# Shaping a nanobody against AllR

A phenylalanine stands out from a helical face of the HTH-type transcriptional repressor AllR, offering its ring among leucines, alanines and charged side chains. This face is the target for a nanobody.

Target sequence: MSDQNNNAPAGAQALFRGLAVIDAIAQGARTLAAIGEVIGCTRSTTHRLVNALVQAGYLRSVAGQYQLGAKLIELGFKARDQLPLTNLARPHLQRLAALTQDTVHLGVREGGDVLYLDKLPGARGLEMRSRVGLRMPLALTGVGKALMLDLPESEWHLLYEEGLRRRAGQPGLREDFTPWPDYLAQQQAYAAGGYTFDLEENELGIRCVAAPIRDASGAIVAALSVASAIPYMPEARLRDLCPDVIACARAISFDLGWTTSGGVSHE

Starting nanobody: QVQLVETGGGLVQPGGSLRLSCTASGFTFGIFLMTWYRQAPGKQRELVAVISYVSGRTNYTDSVRGRFTISRDNTKNMVYLQMNSLKPEDTAVYYCNVDGSGSWGQGTQVTVSS

Predicted complex (target, then binder):
């Protein structure tokens, strides 16, 4: 009987080799020979590892080559569901609230609405209508417009009309809300810039800047904002905050598995 | 306003190690992703490594994974890149960057040659 490498923990060497097989295939290796070369194992050892992984559903064999198996899809979704967005985001939101002294929100899309998941009040003693668990029409909030950024124009239009229709049944609706052509032009500029503004659209006297949060697929899954009353949020300050709000959103996105760039970056 | 100063480059043989440092100032250090990029002669600048200030999560381009380690010292506003098992293809000017800032330092040259 031959002993395994003395530097490996007892019973763990085969596990790490199996993980290396998965990684090699993810990086493009497709044959036993290619996999064996990458992981530094004999053909016999590589074949045994690959067969065990195929039997367990982690790999599949197609036309004499190997691919990642459906078990990895299942586990990937379960692993993502175990990443609590609110818990991951909160340290970032706390830092942003401390730096700005303003109210910071976290929201997700629920149908035609923003659902607020977290709110960190600022140090300014401001009372805002927003609260955790509250729903607001997507198209009428900065957070909501950030959640919409990747949607096609036709869906922006539907959400805009739905939001106005729903808001019309509530006290305090602005009679001069932004006409669609101006709203569209604003939303197009927001999509290009990666941020949105709420200029007293949701609540009179309140301005906000928001940015989208992306998951590993690149999809927008949440948005965050910094909001304050106009005396603390003149238009110049709103613009000055854009980089900080965008940066916070990108850092949360990175923690969710979003990559800032895959490969060569150009400046 | 944003200032980035990279140090620690040099000439090293294949298989050797270097530790790069970046001093960063003039921005709100506590919320940005910090990155290392590199640019070989005649090539586009490419991402090497990323670190989150808040979480400490990191990511790497595939060609350096397992060999390079990004880290940061939040009390000194510094970011590091430990480069082990260096190869000739790692030869480049290395830049640190504040994600999304568009600001660049002068970089530090790393040369791996026998």
């Amino acid at each position: 009987m031959s002993d395994q490498n003395n530097n490996a923990p007892a019973g763990a060497q085969a596990l790490f080799r199996g993980l290396a097989v998965i990684d090699a295939i993810a990086q493009g290796a497709r044959t036993l020979a290619a996999i064996g070369e990458v992981i530094g194992c004999t053909r016999s050892t590589t074949h045994r590892l690959v067969n065990a992984l195929v039997q367990a559903g982690y790999l599949r064999s197609v036309a004499g080559q190997y691919q990642l198996g459906a078990k990895l899809i299942e586990l990937g979704f379960k692993a993502r569901d175990q990443l609590p967005l609110t818990n991951l985001a909160r340290p970032h939101l706390q830092r942003l609230a401390a730096l700005t002294q303003d109210t910071v929100h976290l929201g997700v899309r629920e149908g035609g609405d923003v659902l607020y998941l977290d709110k960190l009040p600022g140090a300014r003693g401001l009372e805002m209508r927003s609260r955790v668990g509250l729903r607001m029409p997507l198209a009428l909030t900065g957070v909501g417009k950030a959640l919409m950024l990747d949607l096609p124009e036709s869906e922006w239009h539907l959400l805009y009309e739905e939001g106005l229709r729903r808001r019309a049944g509530q006290p305090g609706l602005r009679e001069d809300f932004t006409p669609w052509p101006d709203y569209l032009a604003q939303q197009q500029a927001y999509a290009a810039g990666g941020y949105t503004f709420d200029l007293e659209e949701n609540e009179l006297g309140i301005r906000c800047v928001a940015a989208p949060i992306r998951d590993a697929s690149g999809a927008i899954v949440a948005a965050l904002s910094v909001a304050s009353a106009i005396p603390y949020m003149p238009e110049a300050r709103l613009r000055d905050l854009c980089p900080d709000v965008i940066a916070c959103a990108r850092a949360i996105s990175f923690d969710l598995g979003w990559t800032t760039s895959g490969g060569v970056s150009h400046e | 306003q944003v200032q980035l100063v990279e140090t620690g480059g040099g000439l090293v043989q294949p298989g050797g190690s270097l530790r790069l440092s970046c001093t960063a100032s003039g921005f709100t250090f506590g919320i940005f992703l910090m990155t290392w990029y590199r640019q070989a002669p005649g090539k586009q600048r490419e991402l090497v490594a990323v670190i989150s200030y808040v979480s400490g999560r990191t990511n790497y381009t595939d060609s350096v994974r397992g060999r390079f380690t990004i880290s940061r010292d939040n009390t000194k506003n510094m970011v590091y890149l430990q480069m082990n098992s260096l190869k000739p293809e790692d030869t480049a000017v290395y830049y640190c960057n504040v994600d999304g800032s568009g600001s660049w330092g002068q970089g530090t040259q790393v040369t791996v040659s026998s």

All structures here are models, and each outcome reflects a computed assessment of the interface, with no affinity measured. Numbering runs sequentially along each chain rather than by an antibody scheme.

At the start, the binder's L33, V50, S52, R57 and N59 gather around the target's phenylalanine, F254. Each trial makes substitutions in the binder and is compared with the baseline, the best design so far.

## 1. What do S55H and D99Q do?

Together they score far below the baseline. The binder's S55, in CDR2, hydrogen-bonds to the target's D255, and its D99, in CDR3, forms a salt bridge with the target's R250. Histidine is bulkier than serine, and glutamine has no charge to pair with arginine. Either could matter, but the variant cannot be placed reliably on the target.

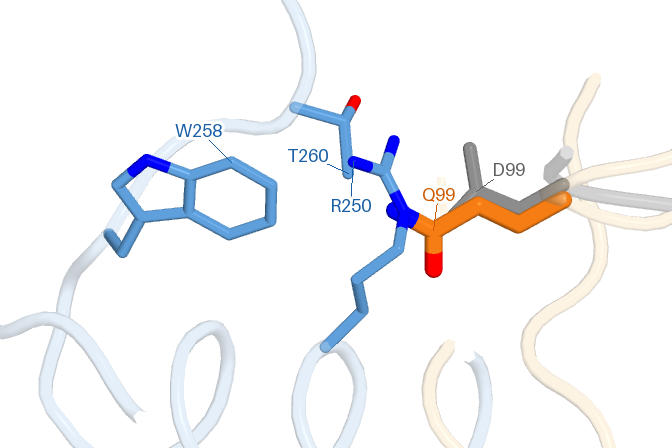
D99Q laid onto the earlier pose near R250, W258 and T260, with the old side chain gray, the new one orange and target residues blue. The close-ups each come from a single predicted structure, whose polar contacts are dashed; the text goes by what most predictions agree on, which may be fewer bonds.

## 2. How do L33F and R57W fare?

The result is a large predicted loss. In the baseline, L33 in CDR1 rests against the target's A251 and F254. R57 in CDR2 lies along F254 and D255 and hydrogen-bonds to the D255 backbone. Larger rings may crowd this patch, though the variant's placement is too uncertain to show it.

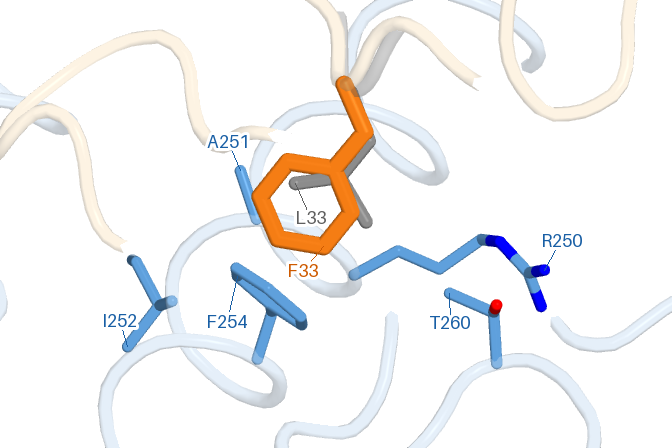
L33F laid onto the earlier pose near the target's R250, A251 and F254.

## 3. What follows from G30D and I51L?

Predicted affinity decreases. G30 in CDR1 only grazes the target's R95, and aspartate there makes no lasting contact. Position 51 in CDR2 has none as either isoleucine or leucine. The binder adopts a different pose, which these contacts do not explain.

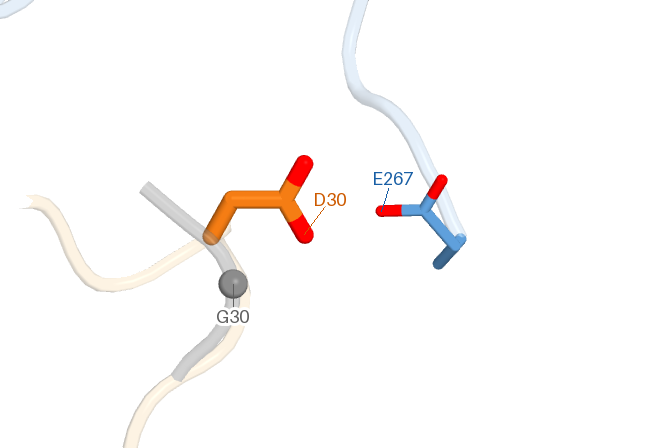
G30D near the target's E267, with the old binder laid onto the new pose.

## 4. What happens with T28G and L33I?

This CDR1 pair scores below the baseline. Glycine gives up the contact T28 makes with the target's L99, while I33 keeps A251 but loses F254. As the pose shifts, the binder's F32 gains C248 and A251, and its I31 leaves R95, L99 and D244. Leucine's shape may suit position 33 better than either isoleucine or phenylalanine, but neither is tested alone.

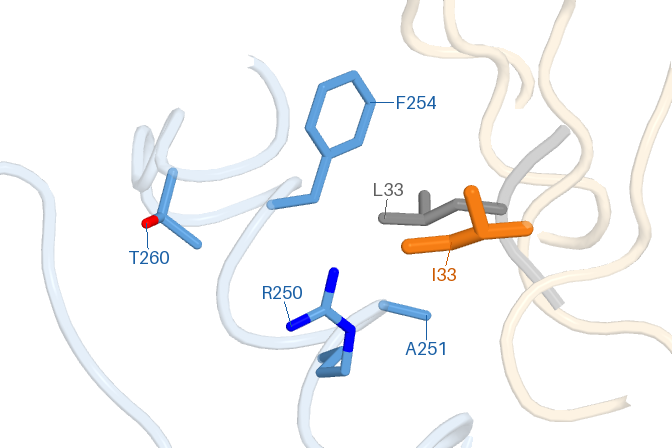
L33I beside the target's R250, A251 and F254.

## 5. What do I31P and D99N bring?

They bring a large predicted loss. The baseline's I31, in CDR1, nestles among the target's R95, L96, L99 and D244. Proline shortens that reach and constrains the backbone, while asparagine at binder position 99 removes the charge facing R250. No dependable pose emerges to separate these effects.

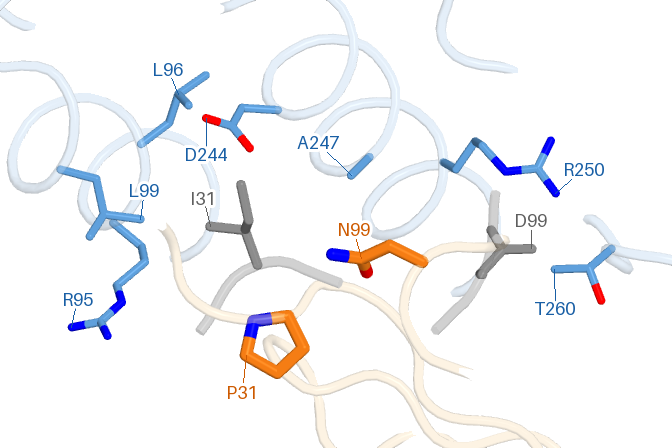
I31P and D99N laid onto the earlier pose near the target's R95, L96, L99, D244 and R250.

## 6. How do I51V and R57S compare?

They score above the baseline, and both are carried forward. V51, like isoleucine, makes no lasting target contact. S57 still touches the target's F254 and hydrogen-bonds to D255, where arginine bonded to the backbone.

The pose also shifts. The binder's G30 gains a backbone hydrogen bond to R95, I31 reaches C248 and F32 reaches P243. Meanwhile I31 leaves R95, V54 leaves P91, and S55 loses its bond to D255. The gain may come from this reseating, and cannot be assigned to either substitution.

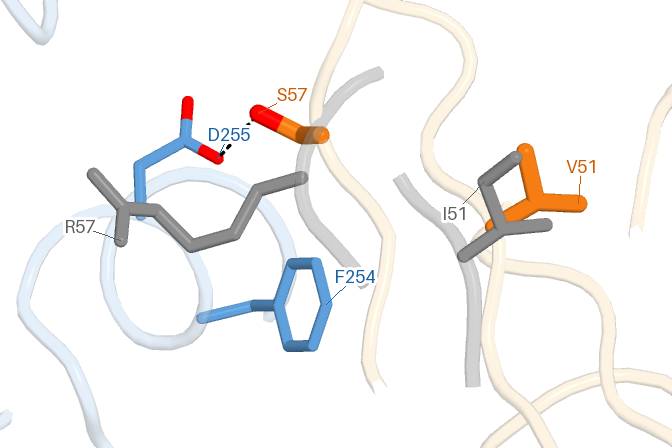
R57S and I51V, shown with the target's F254 and D255.

## 7. What is the effect of F29Y and F32W?

Predicted affinity increases, and this CDR1 pair joins the baseline. F29 has no lasting target contact, whereas Y29 lies against the target's L241 and D244. F32 touches P243 and A247, whereas W32 settles among H92, R95, L96, L99, A247 and C248. Tryptophan's broad ring plausibly fills this largely nonpolar hollow between helices, although tyrosine may share the credit.

In the shifted pose, the binder's G30 moves its backbone hydrogen bond from R95 to D244, the I31 backbone bonds to R95, and L33 reaches R250. T28 leaves the target's L99, and I31 leaves L96.

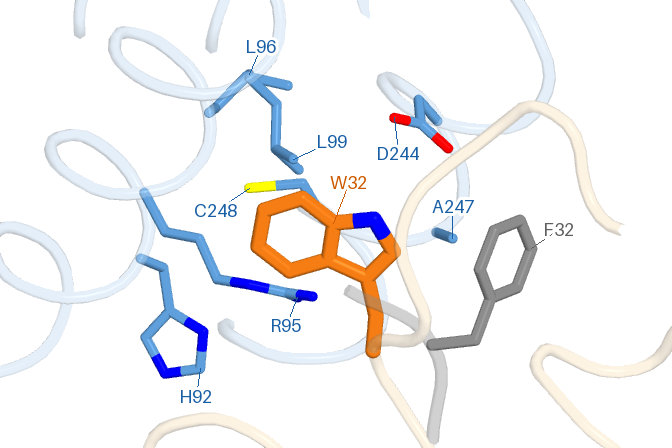
F32W among the target's H92, R95, L96, L99, A247 and C248.

## 8. Where do Y53L and N59V lead?

These CDR2 substitutions lead to a predicted loss. Y53 lies against the target's R95, which leucine only brushes. V59 keeps the contact asparagine makes with F254, while the binder's L33 loses R250. An aromatic face may suit the flat, charged end of arginine better than leucine does, though N59V could also contribute.

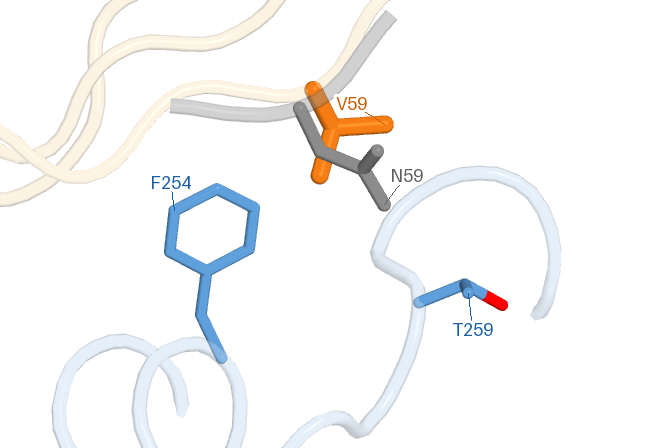
N59V beside the target's F254 and T259.

## 9. What do G30I and I31P change?

The variant scores below the baseline. The backbone hydrogen bond from binder position 30 switches from the target's D244 to R95, and P31 only skims R95, losing the bond I31 makes. The binder's Y29 gains L99, W32 trades L99 for A251, and S57 loses its bond to D255. Replacing flexible glycine and adding rigid proline probably disturbs how CDR1 presents its backbone.

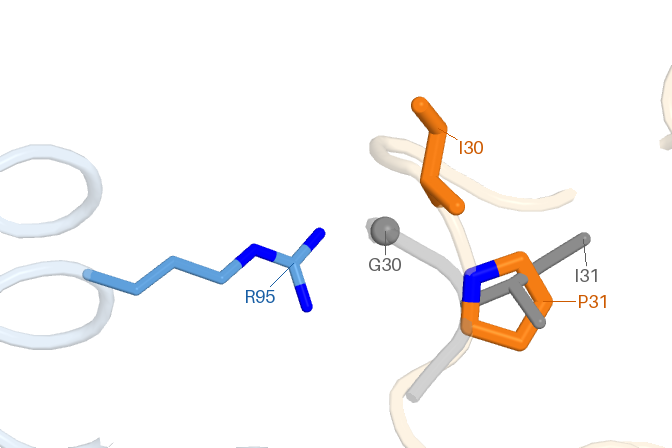
G30I and I31P near the target's R95, with the old binder laid onto the new pose.

## 10. How does the design respond to Y29T and S55I?

Its predicted affinity decreases. The shorter T29 keeps the target's D244 but loses L241. S55, which in this baseline again hydrogen-bonds to D255, becomes an isoleucine touching L88, H92 and D255. Wider contact may be a poor trade for a hydroxyl beside a carboxylate, and losing the tyrosine ring may add to the cost.

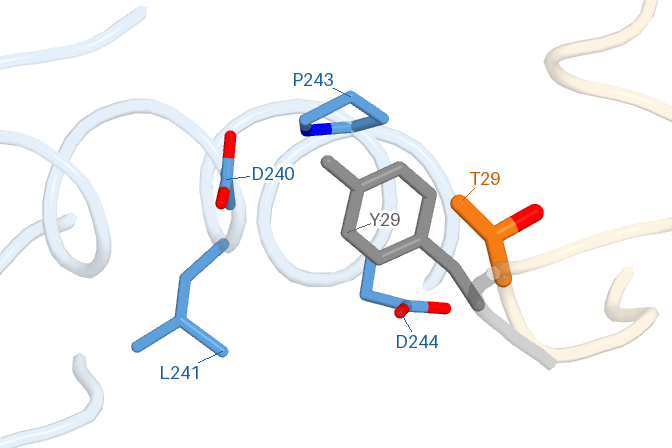
Y29T near the target's L241, P243 and D244.

## 11. What comes of Y29N and Y53D?

A predicted loss follows. N29, like threonine, retains the target's D244 without reaching L241. D53 replaces the ring contact with R95 by a salt bridge, and the binder's V54 also meets R95, but W32 loses L99. The new charge pair apparently does not offset the nonpolar contact given up.

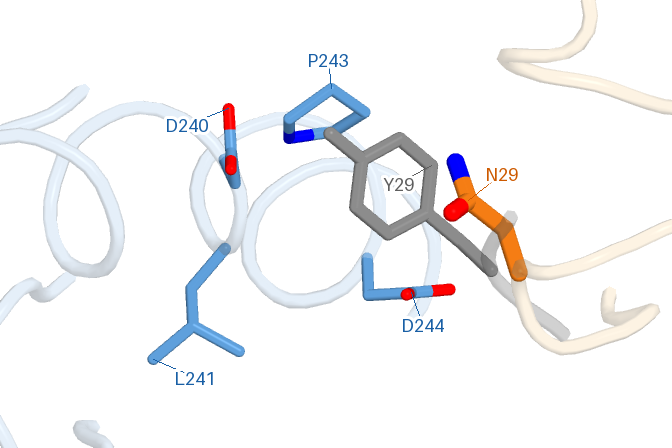
Y29N near the target's L241, P243 and D244.

## 12. How do Y29H and D99M perform?

They score far below the baseline. Histidine offers a smaller, more polar ring where Y29 meets the target's L241 and D244. The binder's D99 touches A247 in this baseline, and methionine removes its charge. The variant has no trustworthy placement, so the cause remains open.

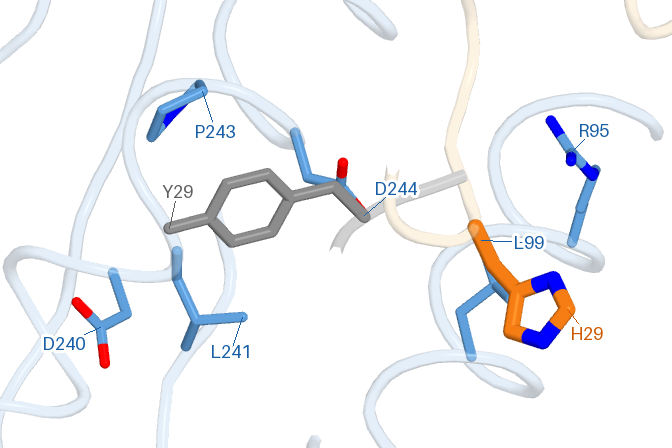
Y29H laid onto the earlier pose near the target's L99, L241 and D244.

## 13. What results from Y29K and V54E?

Predicted affinity decreases sharply. Lysine replaces the ring against the target's L241 and D244, and glutamate replaces the CDR2 valine against P91 and H92. Burying charges at these partly nonpolar spots could be costly, but the model finds no convincing pose in which to check this.

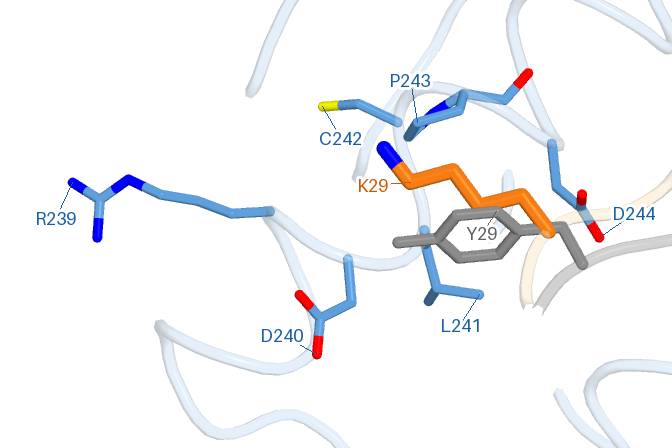
Y29K laid onto the earlier pose near the target's D240, L241 and D244.

## 14. What do T35Q and S57R do?

They give a predicted gain, and both are kept. Position 35 in CDR1 has no lasting target contact as either residue. R57 exchanges serine's hydrogen bond to the target's D255 for contact along F254 and D255, while the binder's L33 loses R250. Arginine's length may cover this patch better in the current pose. Yet the reverse substitution is part of the gain in trial 6, so neither result establishes a preference at position 57.

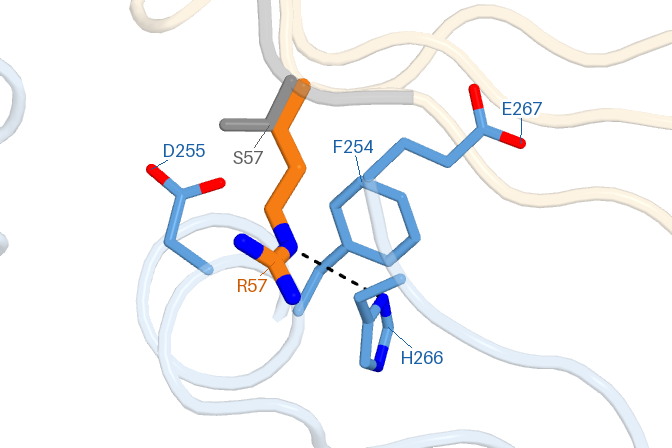
S57R beside the target's F254 and D255.

## What this target wants from a binder

The best design overall comes from trial 14 and carries F29Y, F32W, T35Q and I51V. It scores far above the start, with a confidently predicted interface.

Final nanobody: QVQLVETGGGLVQPGGSLRLSCTASGFTYGIWLMQWYRQAPGKQRELVAVVSYVSGRTNYTDSVRGRFTISRDNTKNMVYLQMNSLKPEDTAVYYCNVDGSGSWGQGTQVTVSS

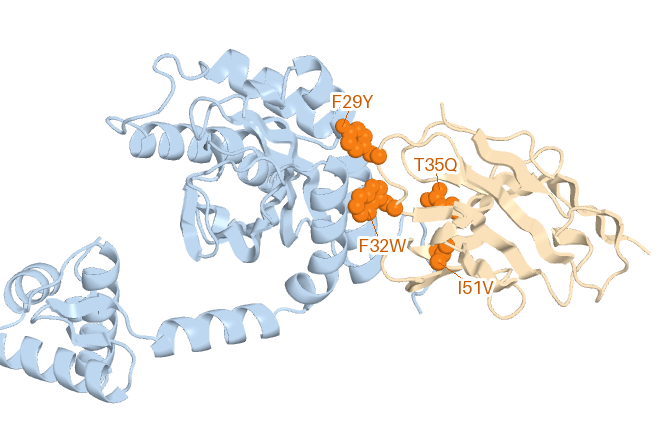
The final complex, with the target pale blue, the binder pale orange and side chains that differ from the start as orange spheres.

The predictions favor large aromatics in CDR1. The binder's W32 fills the hollow around the target's L96, L99, A247 and C248 and hydrogen-bonds to D244. Y29 lies against T100, L241 and D244 and hydrogen-bonds to R237. Between them, G30 and I31 make backbone hydrogen bonds to D244 and R95.

The target's F254 is enclosed by the binder's L33, V50, S52, R57 and N59, with leucine favored at 33 and both serine and arginine tolerated at 57. Around these, the models favor an aromatic at binder position 53 against R95, a small nonpolar residue at 54 against P91 and H92, a hydroxyl at 55 for D255, and a carboxylate at 99 for its salt bridge with R250.

The predictions argue against replacing Y29 with smaller or charged residues, replacing G30, putting proline at 31, or neutralizing the binder's D99, which accompanies a large predicted loss every time. Because all substitutions come in pairs, these preferences remain inferences.